Interviewer: The target is the phosphopantetheine attachment site from Streptomyces: MTEDSVLKAVLAAVREVAPGAEISDDTALIAQRVIDSLSLLSLVSLLEKEFSVTIRDSEILPAHFESPLAVRAFLKSKGC

The starting antibody Fv, numbered sequentially along each chain, is: VH: QVQLQESGPGLVKPSETLSLTCTVSGFSVSSDDWHWVRQAPGKGLEWLGVILKNGRTSYNTPFTSRLTISVDTSKNQFSLKLSSVTAADTAVYYCARSDRGVLDHWGQGTLVTVSS VL: EIVLTQSPDFQSVTPKEKVTITCRASQSIDNSLHWYQQKPDQSPKLLIKHASTLESGIPSRFSGSGSGTDFTLTINSLEAEDAATYYCQQSFIAPFTFGQGTKLEIK

Backbone model:
Amino acid sequence: MTEDSVLKAVLAAVREVAPGAEISDDTALIAQRVIDSLSLLSLVSLLEKEFSVTIRDSEILPAHFESPLAVRAFLKSKGC
Amino acid sequence: QVQLQESGPGLVKPSETLSLTCTVSGFSVSSDDWHWVRQAPGKGLEWLGVILKNGRTSYNTPFTSRLTISVDTSKNQFSLKLSSVTAADTAVYYCARSDRGVLDHWGQGTLVTVSS
Amino acid sequence: EIVLTQSPDFQSVTPKEKVTITCRASQSIDNSLHWYQQKPDQSPKLLIKHASTLESGIPSRFSGSGSGTDFTLTINSLEAEDAATYYCQQSFIAPFTFGQGTKLEIK
Repeated sequence: MTEDSVLKAVLAAVREVAPGAEISDDTALIAQRVIDSLSLLSLVSLLEKEFSVTIRDSEILPAHFESPLAVRAFLKSKGC
Repeated sequence: QVQLQESGPGLVKPSETLSLTCTVSGFSVSSDDWHWVRQAPGKGLEWLGVILKNGRTSYNTPFTSRLTISVDTSKNQFSLKLSSVTAADTAVYYCARSDRGVLDHWGQGTLVTVSS
Repeated sequence: EIVLTQSPDFQSVTPKEKVTITCRASQSIDNSLHWYQQKPDQSPKLLIKHASTLESGIPSRFSGSGSGTDFTLTINSLEAEDAATYYCQQSFIAPFTFGQGTKLEIK
């Protein structure tokens, strides 16, 4: 219901695709190689299921997924 | 020892569907990410797409409307279907396994010729 | 899409000499750059992963370096069996892309 609930779900999804990684809301997911190109696709699948949204291939961009906060902002732009 | 082997018809008519299977041994097909790569005669390598262990696919842009990659876990295989082929689709087709995007195991390749 | 440009396209080389092949990415790909060797009528074989990590079983005369946009494959003392085409490949973002290849021949 709140902005924090979206971020909490994003953090959980990142932890699922990158178990054991230390993740905070501003962790540089791509730059620090917490996720790679294939685990990014897995993350997208988790988020589509969690939020009942479609994320088009053209929307799978580094800027949208560079941190959990960036992912949250992107999901907000999708109406989440 | 992980081994990959492509199989399927070597000759396909234009406008028909090219269908190939990669048989995986030494590993479960459900445990890894699996790719198709092709090489037209005398040309370089072209990535076609991947199917992830979670079943999600990602296809190279020119192929998004024609390419399907799927898995058959009961046969330990994954497959490629490429519809509406033309002579430009004549190539050696390779299946490959990846570890975080590194294509560390390749099949021997199979030539598919598209000809009338 | 990330374009990888290899240089040179073709090189004729004397045995035991040092060979350098470059791969330039159209944008930064960090170290997500891998090198493959393909001999005639064979499938590609992984040589170097993540820019500089030598794959198990590959001779130590092969090495890789670089990060960001500029990458190099080096063969320090060329052997006759190294005559092949060499490809770089990026895994930074899908779709994965290959360089156009560098063909090495022995003089």

Every structure and binding outcome here is predicted rather than measured.

VL F96 rests against target L38. Is VL F96Q likely to harm binding?

Designer: Yes, likely very harmful. No reliable pose emerges, but a flexible, polar glutamine is probably a poor substitute for an aromatic ring beside that leucine.

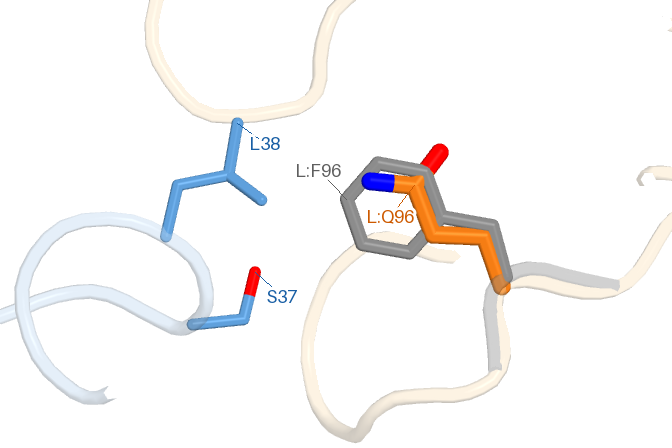
VL F96Q overlaid on the parent's pose near target S37 and L38, with the old side chain gray, the new one orange and target residues blue. Throughout, dashed lines are the polar contacts of just the one model drawn; only those that persist from model to model count as bonds in the text.

Interviewer: VH N54 grazes target S42 and S45, and VH R100 grazes target D36. Is VH N54T with R100N a gain, a loss or neutral?

Designer: A predicted loss. The mutant cannot be placed with confidence, so contacts offer no explanation, and neither edit can be singled out.

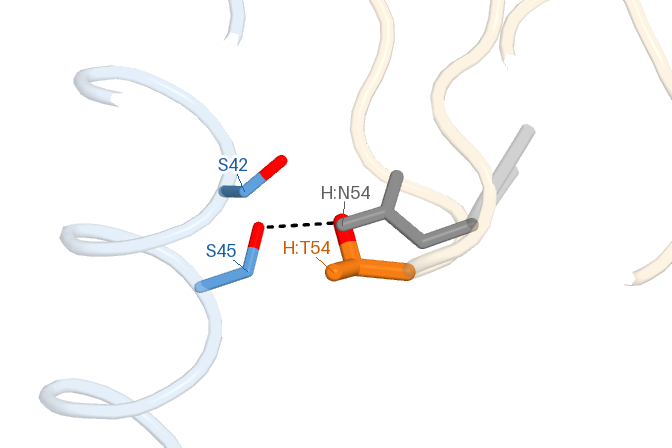
VH N54T beside target S42 and S45.

Interviewer: VH D33 and VL F96 both lean on target L38. Which way, if any, would VH D33E with VL F96L move binding?

Designer: Sharply downward, by prediction. The pose is uncertain, but lengthening one side chain and shrinking the other may spoil the fit around L38.

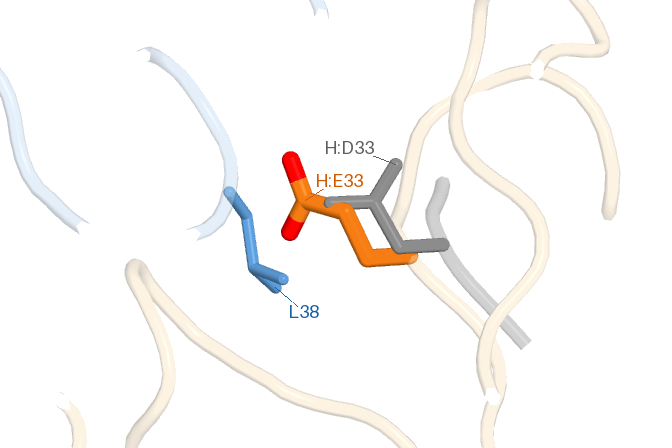
VH D33E beside target L38.

Interviewer: VH G101 only skims target L38, while VL F96 presses against it. Would VH G101A with VL F96W bind less or more avidly than the parent?

Designer: Far more avidly, as modelled, so this becomes the parent. VH A101 meets target D36, and VL W96 keeps the L38 contact while hydrogen bonding to target S37, although VH R56 loses its salt bridge to target D57. Tryptophan's broad ring and NH donor plausibly suit a leucine next to a serine, but either edit could supply the gain.

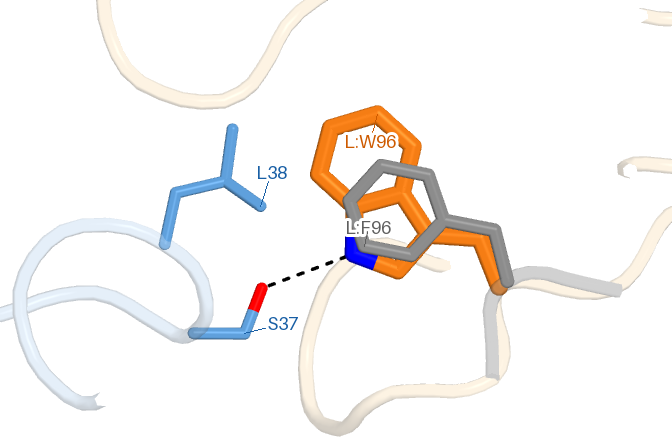
VL F96W beside target S37 and L38.

Interviewer: VL D30 and N31 now lightly touch target A31 and R33, respectively. Is VL D30I with N31D likely to be harmful?

Designer: No, likely beneficial, and both edits carry forward. VL I30 settles against target A31, and VL D31 lies along target R33, forming a salt bridge. A nonpolar group by alanine and an acid by arginine both seem sensible, though their contributions are not separated here.

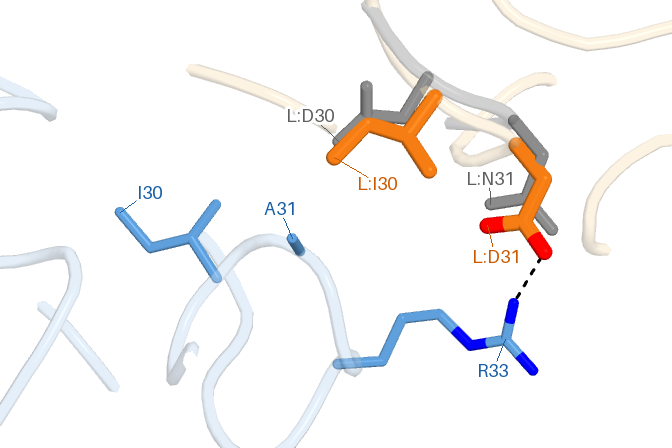
VL D30I and N31D beside target I30, A31 and R33.

Interviewer: VL D31 holds that salt bridge, and VL S91 has a backbone hydrogen bond with target S37. How would you label VL D31G with S91T: gain, loss or neutral?

Designer: A large predicted loss, without a trustworthy pose. Glycine might loosen its loop, or the branched threonine might crowd the approach to S37.

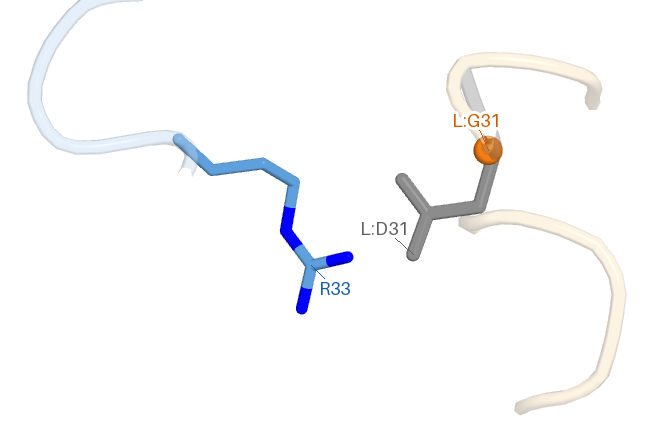
VL D31G overlaid on the parent's pose near target R33.

Interviewer: VH H35 scarcely reaches target L38. In what direction would VH H35Y shift binding?

Designer: Steeply downward, in the prediction. Tyrosine still hardly touches L38. VH L52 loses that leucine, VH A101 switches to it from target D36, and VH R56 and S58 pick up target D57. The larger ring seems to disturb the surrounding packing, and the added polar contacts apparently cannot compensate.

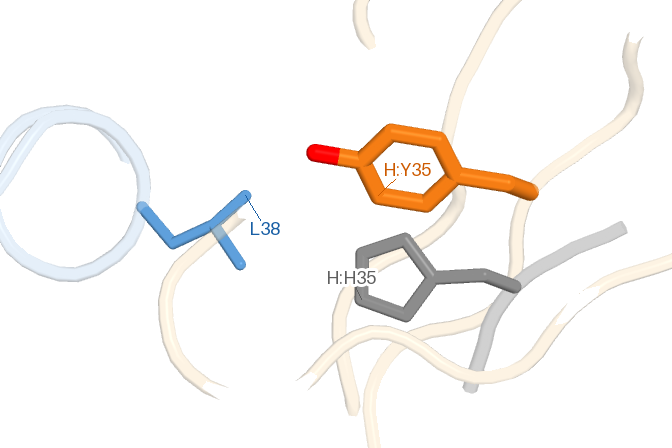
VH H35Y beside target L38.

Interviewer: VL A94 just brushes target S37. Would the VL A94L mutant bind less or more avidly than the parent?

Designer: More avidly, by prediction, and it becomes the parent. VL L94 reaches target L38 and L41. These leucines sit about a helical turn apart, so the longer side chain probably covers a hydrophobic patch that alanine cannot.

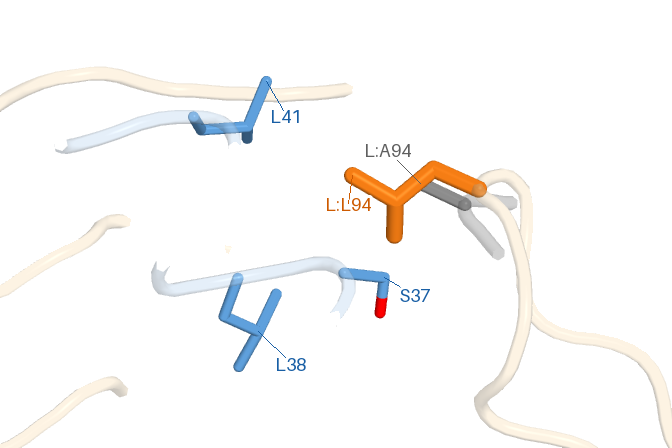
VL A94L beside target S37, L38 and L41.

Interviewer: VH N54 skims target S42 and S45. VH R56 lies against target L41, hydrogen bonds to S45 and forms a salt bridge with E48. Is VH N54R with R56G likely to hurt?

Designer: No, likely neutral, so the parent stays. VH G56 has no consistent contact, but VH R54 meets target S42 and forms a salt bridge with target E16. One arginine may be making up for the other.

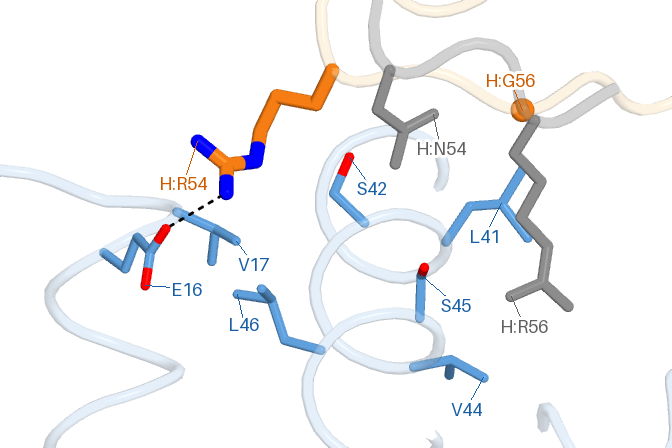
VH R56G and N54R with target residues including E16, L41, S42 and S45.

Interviewer: VL H50 sits against target R33. Is VL H50W a gain, a loss or neutral?

Designer: Neutral, as computed, and it is not kept. Tryptophan rests on the same arginine, suggesting that the extra ring area finds little more to do.

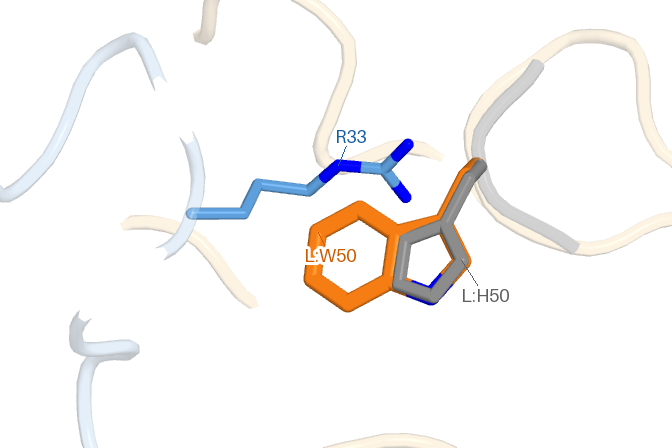
VL H50W beside target R33.

Interviewer: VL D31 pairs its charge with target R33. Where, if anywhere, would VL D31T move binding?

Designer: It is predicted to stay about level, and the parent keeps aspartate. Threonine gives up the salt bridge and only grazes R33. That bridge therefore seems dispensable, which hints that VL D30I matters more in the earlier paired gain.

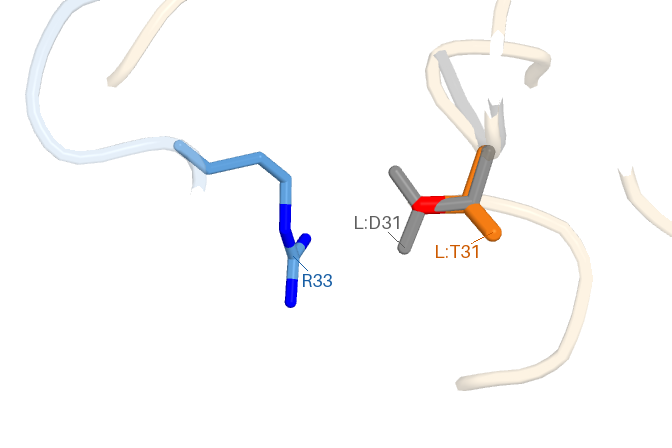
VL D31T beside target R33.

Interviewer: VH N54 has only glancing contact with target S42 and S45, as VH S98 has with target L38. Would VH N54Y with S98W bind less or more avidly?

Designer: Far less avidly, as modelled. VH Y54 meets target S42 and L46, and VH W98 meets L38. However, VH R56 trades its hydrogen bond to target S45 for one to the backbone of target I55, and VL F92 loses target P62. The added bulk may push established contacts out of place, though neither edit is isolated.

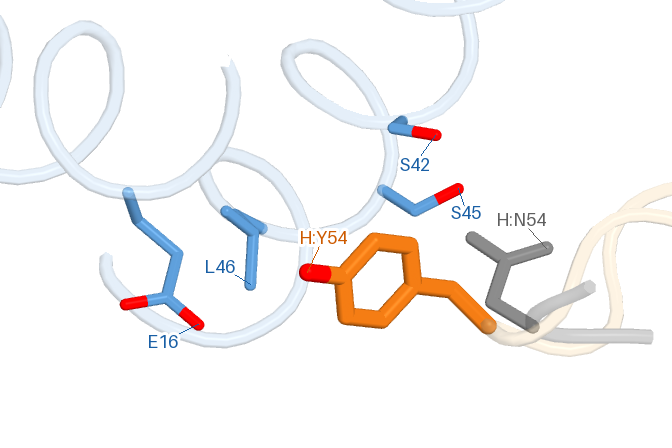
VH N54Y beside target E16, S42, S45 and L46.

Interviewer: VL S91 makes that backbone hydrogen bond with target S37. Is VL S91G likely to be harmful?

Designer: No, likely neutral, and serine stays. The bond survives, presumably because it needs no side chain at this position, and VH H35 and A101 close onto target L38 without evident benefit.

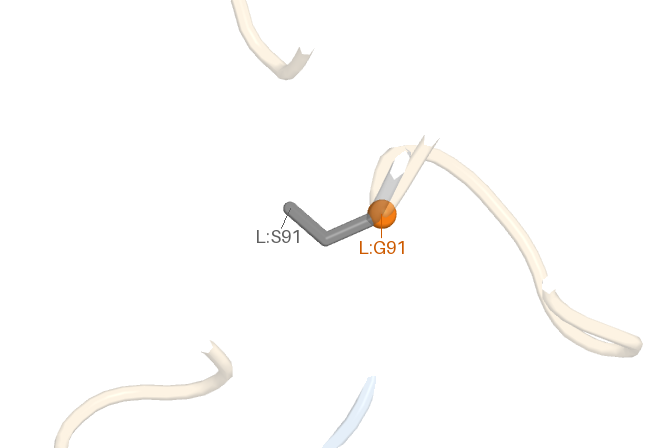
VL S91G, with no target residue near enough to be drawn.

Interviewer: VH N54 brushes target S42 and S45, while VH R56 engages target L41, S45 and E48. Gain, loss or neutral for VH N54G with R56L?

Designer: A predicted loss, with a different pose. VH G54 has no stable partner, and VH L56 lands on target R33. With arginine at neither position, the loop may lack the polar anchor that orients it.

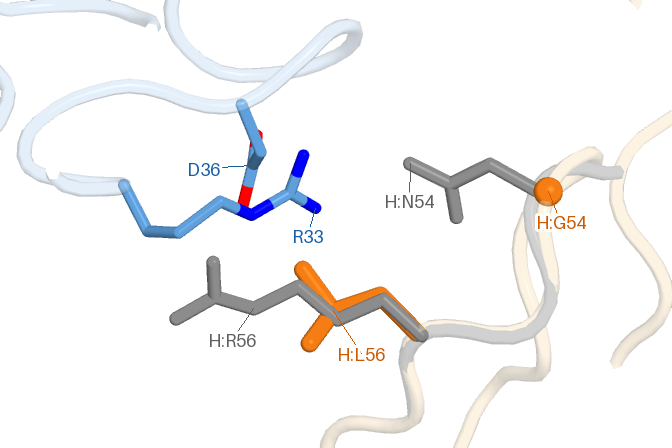
VH R56L and N54G near target R33 and D36, with the parent overlaid on the new pose.

Interviewer: VH R56 has those same three partners, and VL I93 rests on target P62. Which way would VH R56K with VL I93F move binding?

Designer: Downward, by prediction. VL F93 still meets P62 and VH K56 still meets L41, but the links to S45 and E48 disappear. VH N54 gains a hydrogen bond to target S42, and VL L94 gains contact with target S37. Lysine may lack arginine's reach and bonding geometry, although the phenylalanine could also contribute.

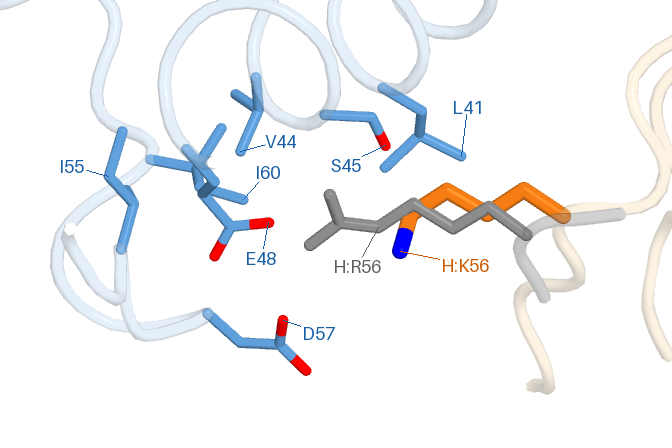
VH R56K with target residues including L41, S45 and E48.

Interviewer: VH L52 lies across target L38 and L41, and VH S98 hardly reaches L38. Would VH L52D with S98A bind less or more avidly than the parent?

Designer: Far less avidly, in the prediction. VH D52 only skims target L41 and S42, and VH A98 remains marginal at L38. VH H35 and V50 take up contact with L38, and VH N54 hydrogen bonds to S42. Putting a charge against the hydrophobic patch is the likelier cause, though the pairing leaves that unproven.

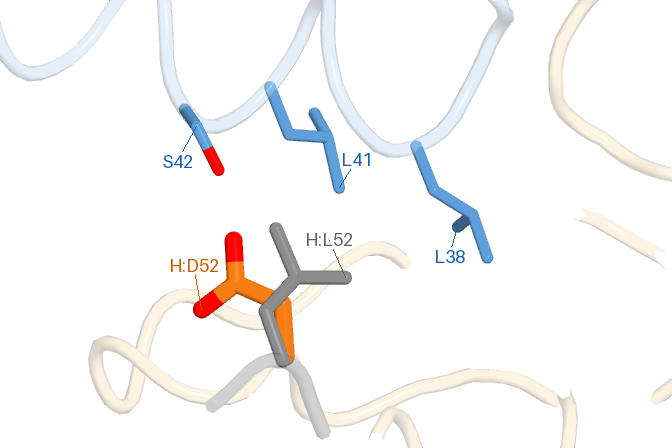
VH L52D beside target L38, L41 and S42.

Interviewer: Which design ranks highest overall?

Designer: The one carrying VH G101A with VL D30I, N31D, A94L and F96W, predicted to bind far better than the start: VH: QVQLQESGPGLVKPSETLSLTCTVSGFSVSSDDWHWVRQAPGKGLEWLGVILKNGRTSYNTPFTSRLTISVDTSKNQFSLKLSSVTAADTAVYYCARSDRAVLDHWGQGTLVTVSS VL: EIVLTQSPDFQSVTPKEKVTITCRASQSIIDSLHWYQQKPDQSPKLLIKHASTLESGIPSRFSGSGSGTDFTLTINSLEAEDAATYYCQQSFILPWTFGQGTKLEIK

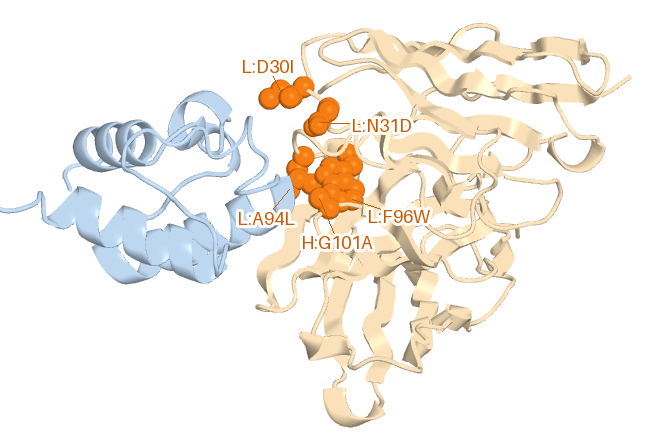
The whole final complex, with the target pale blue, the binder pale orange and side chains that differ from the start as orange spheres.

Interviewer: What does this target want from a binder?

Designer: The predictions favor hydrophobic cover for target L38 and L41, supplied by leucines at VH 52 and VL 94. Tryptophan at VL 96 joins VH D33 against L38 and hydrogen bonds to target S37, which also has a backbone bond with VL 91, where serine or glycine serves. They also favor arginine at VH 56 for target S45 and E48, although arginine at VH 54 with glycine at 56 does about as well.

Around that core, the favored design sets nonpolar side chains against the target: VL I30 on A31, VL F92 on target I30 and P62, VL I93 on P62, and VH A101 on D36. Target R33 seems tolerant, accepting aspartate or threonine at VL 31 and histidine or tryptophan at VL 50.

The predictions argue against glutamine at VL 96 and tyrosine at VH 35. Less certainly, since the edits come in pairs, they discourage an acid at VH 52, bulky rings at VH 54 and 98 together, and leaving both VH 54 and 56 without arginine. Added contacts appear useful only when the fit around the two target leucines is preserved.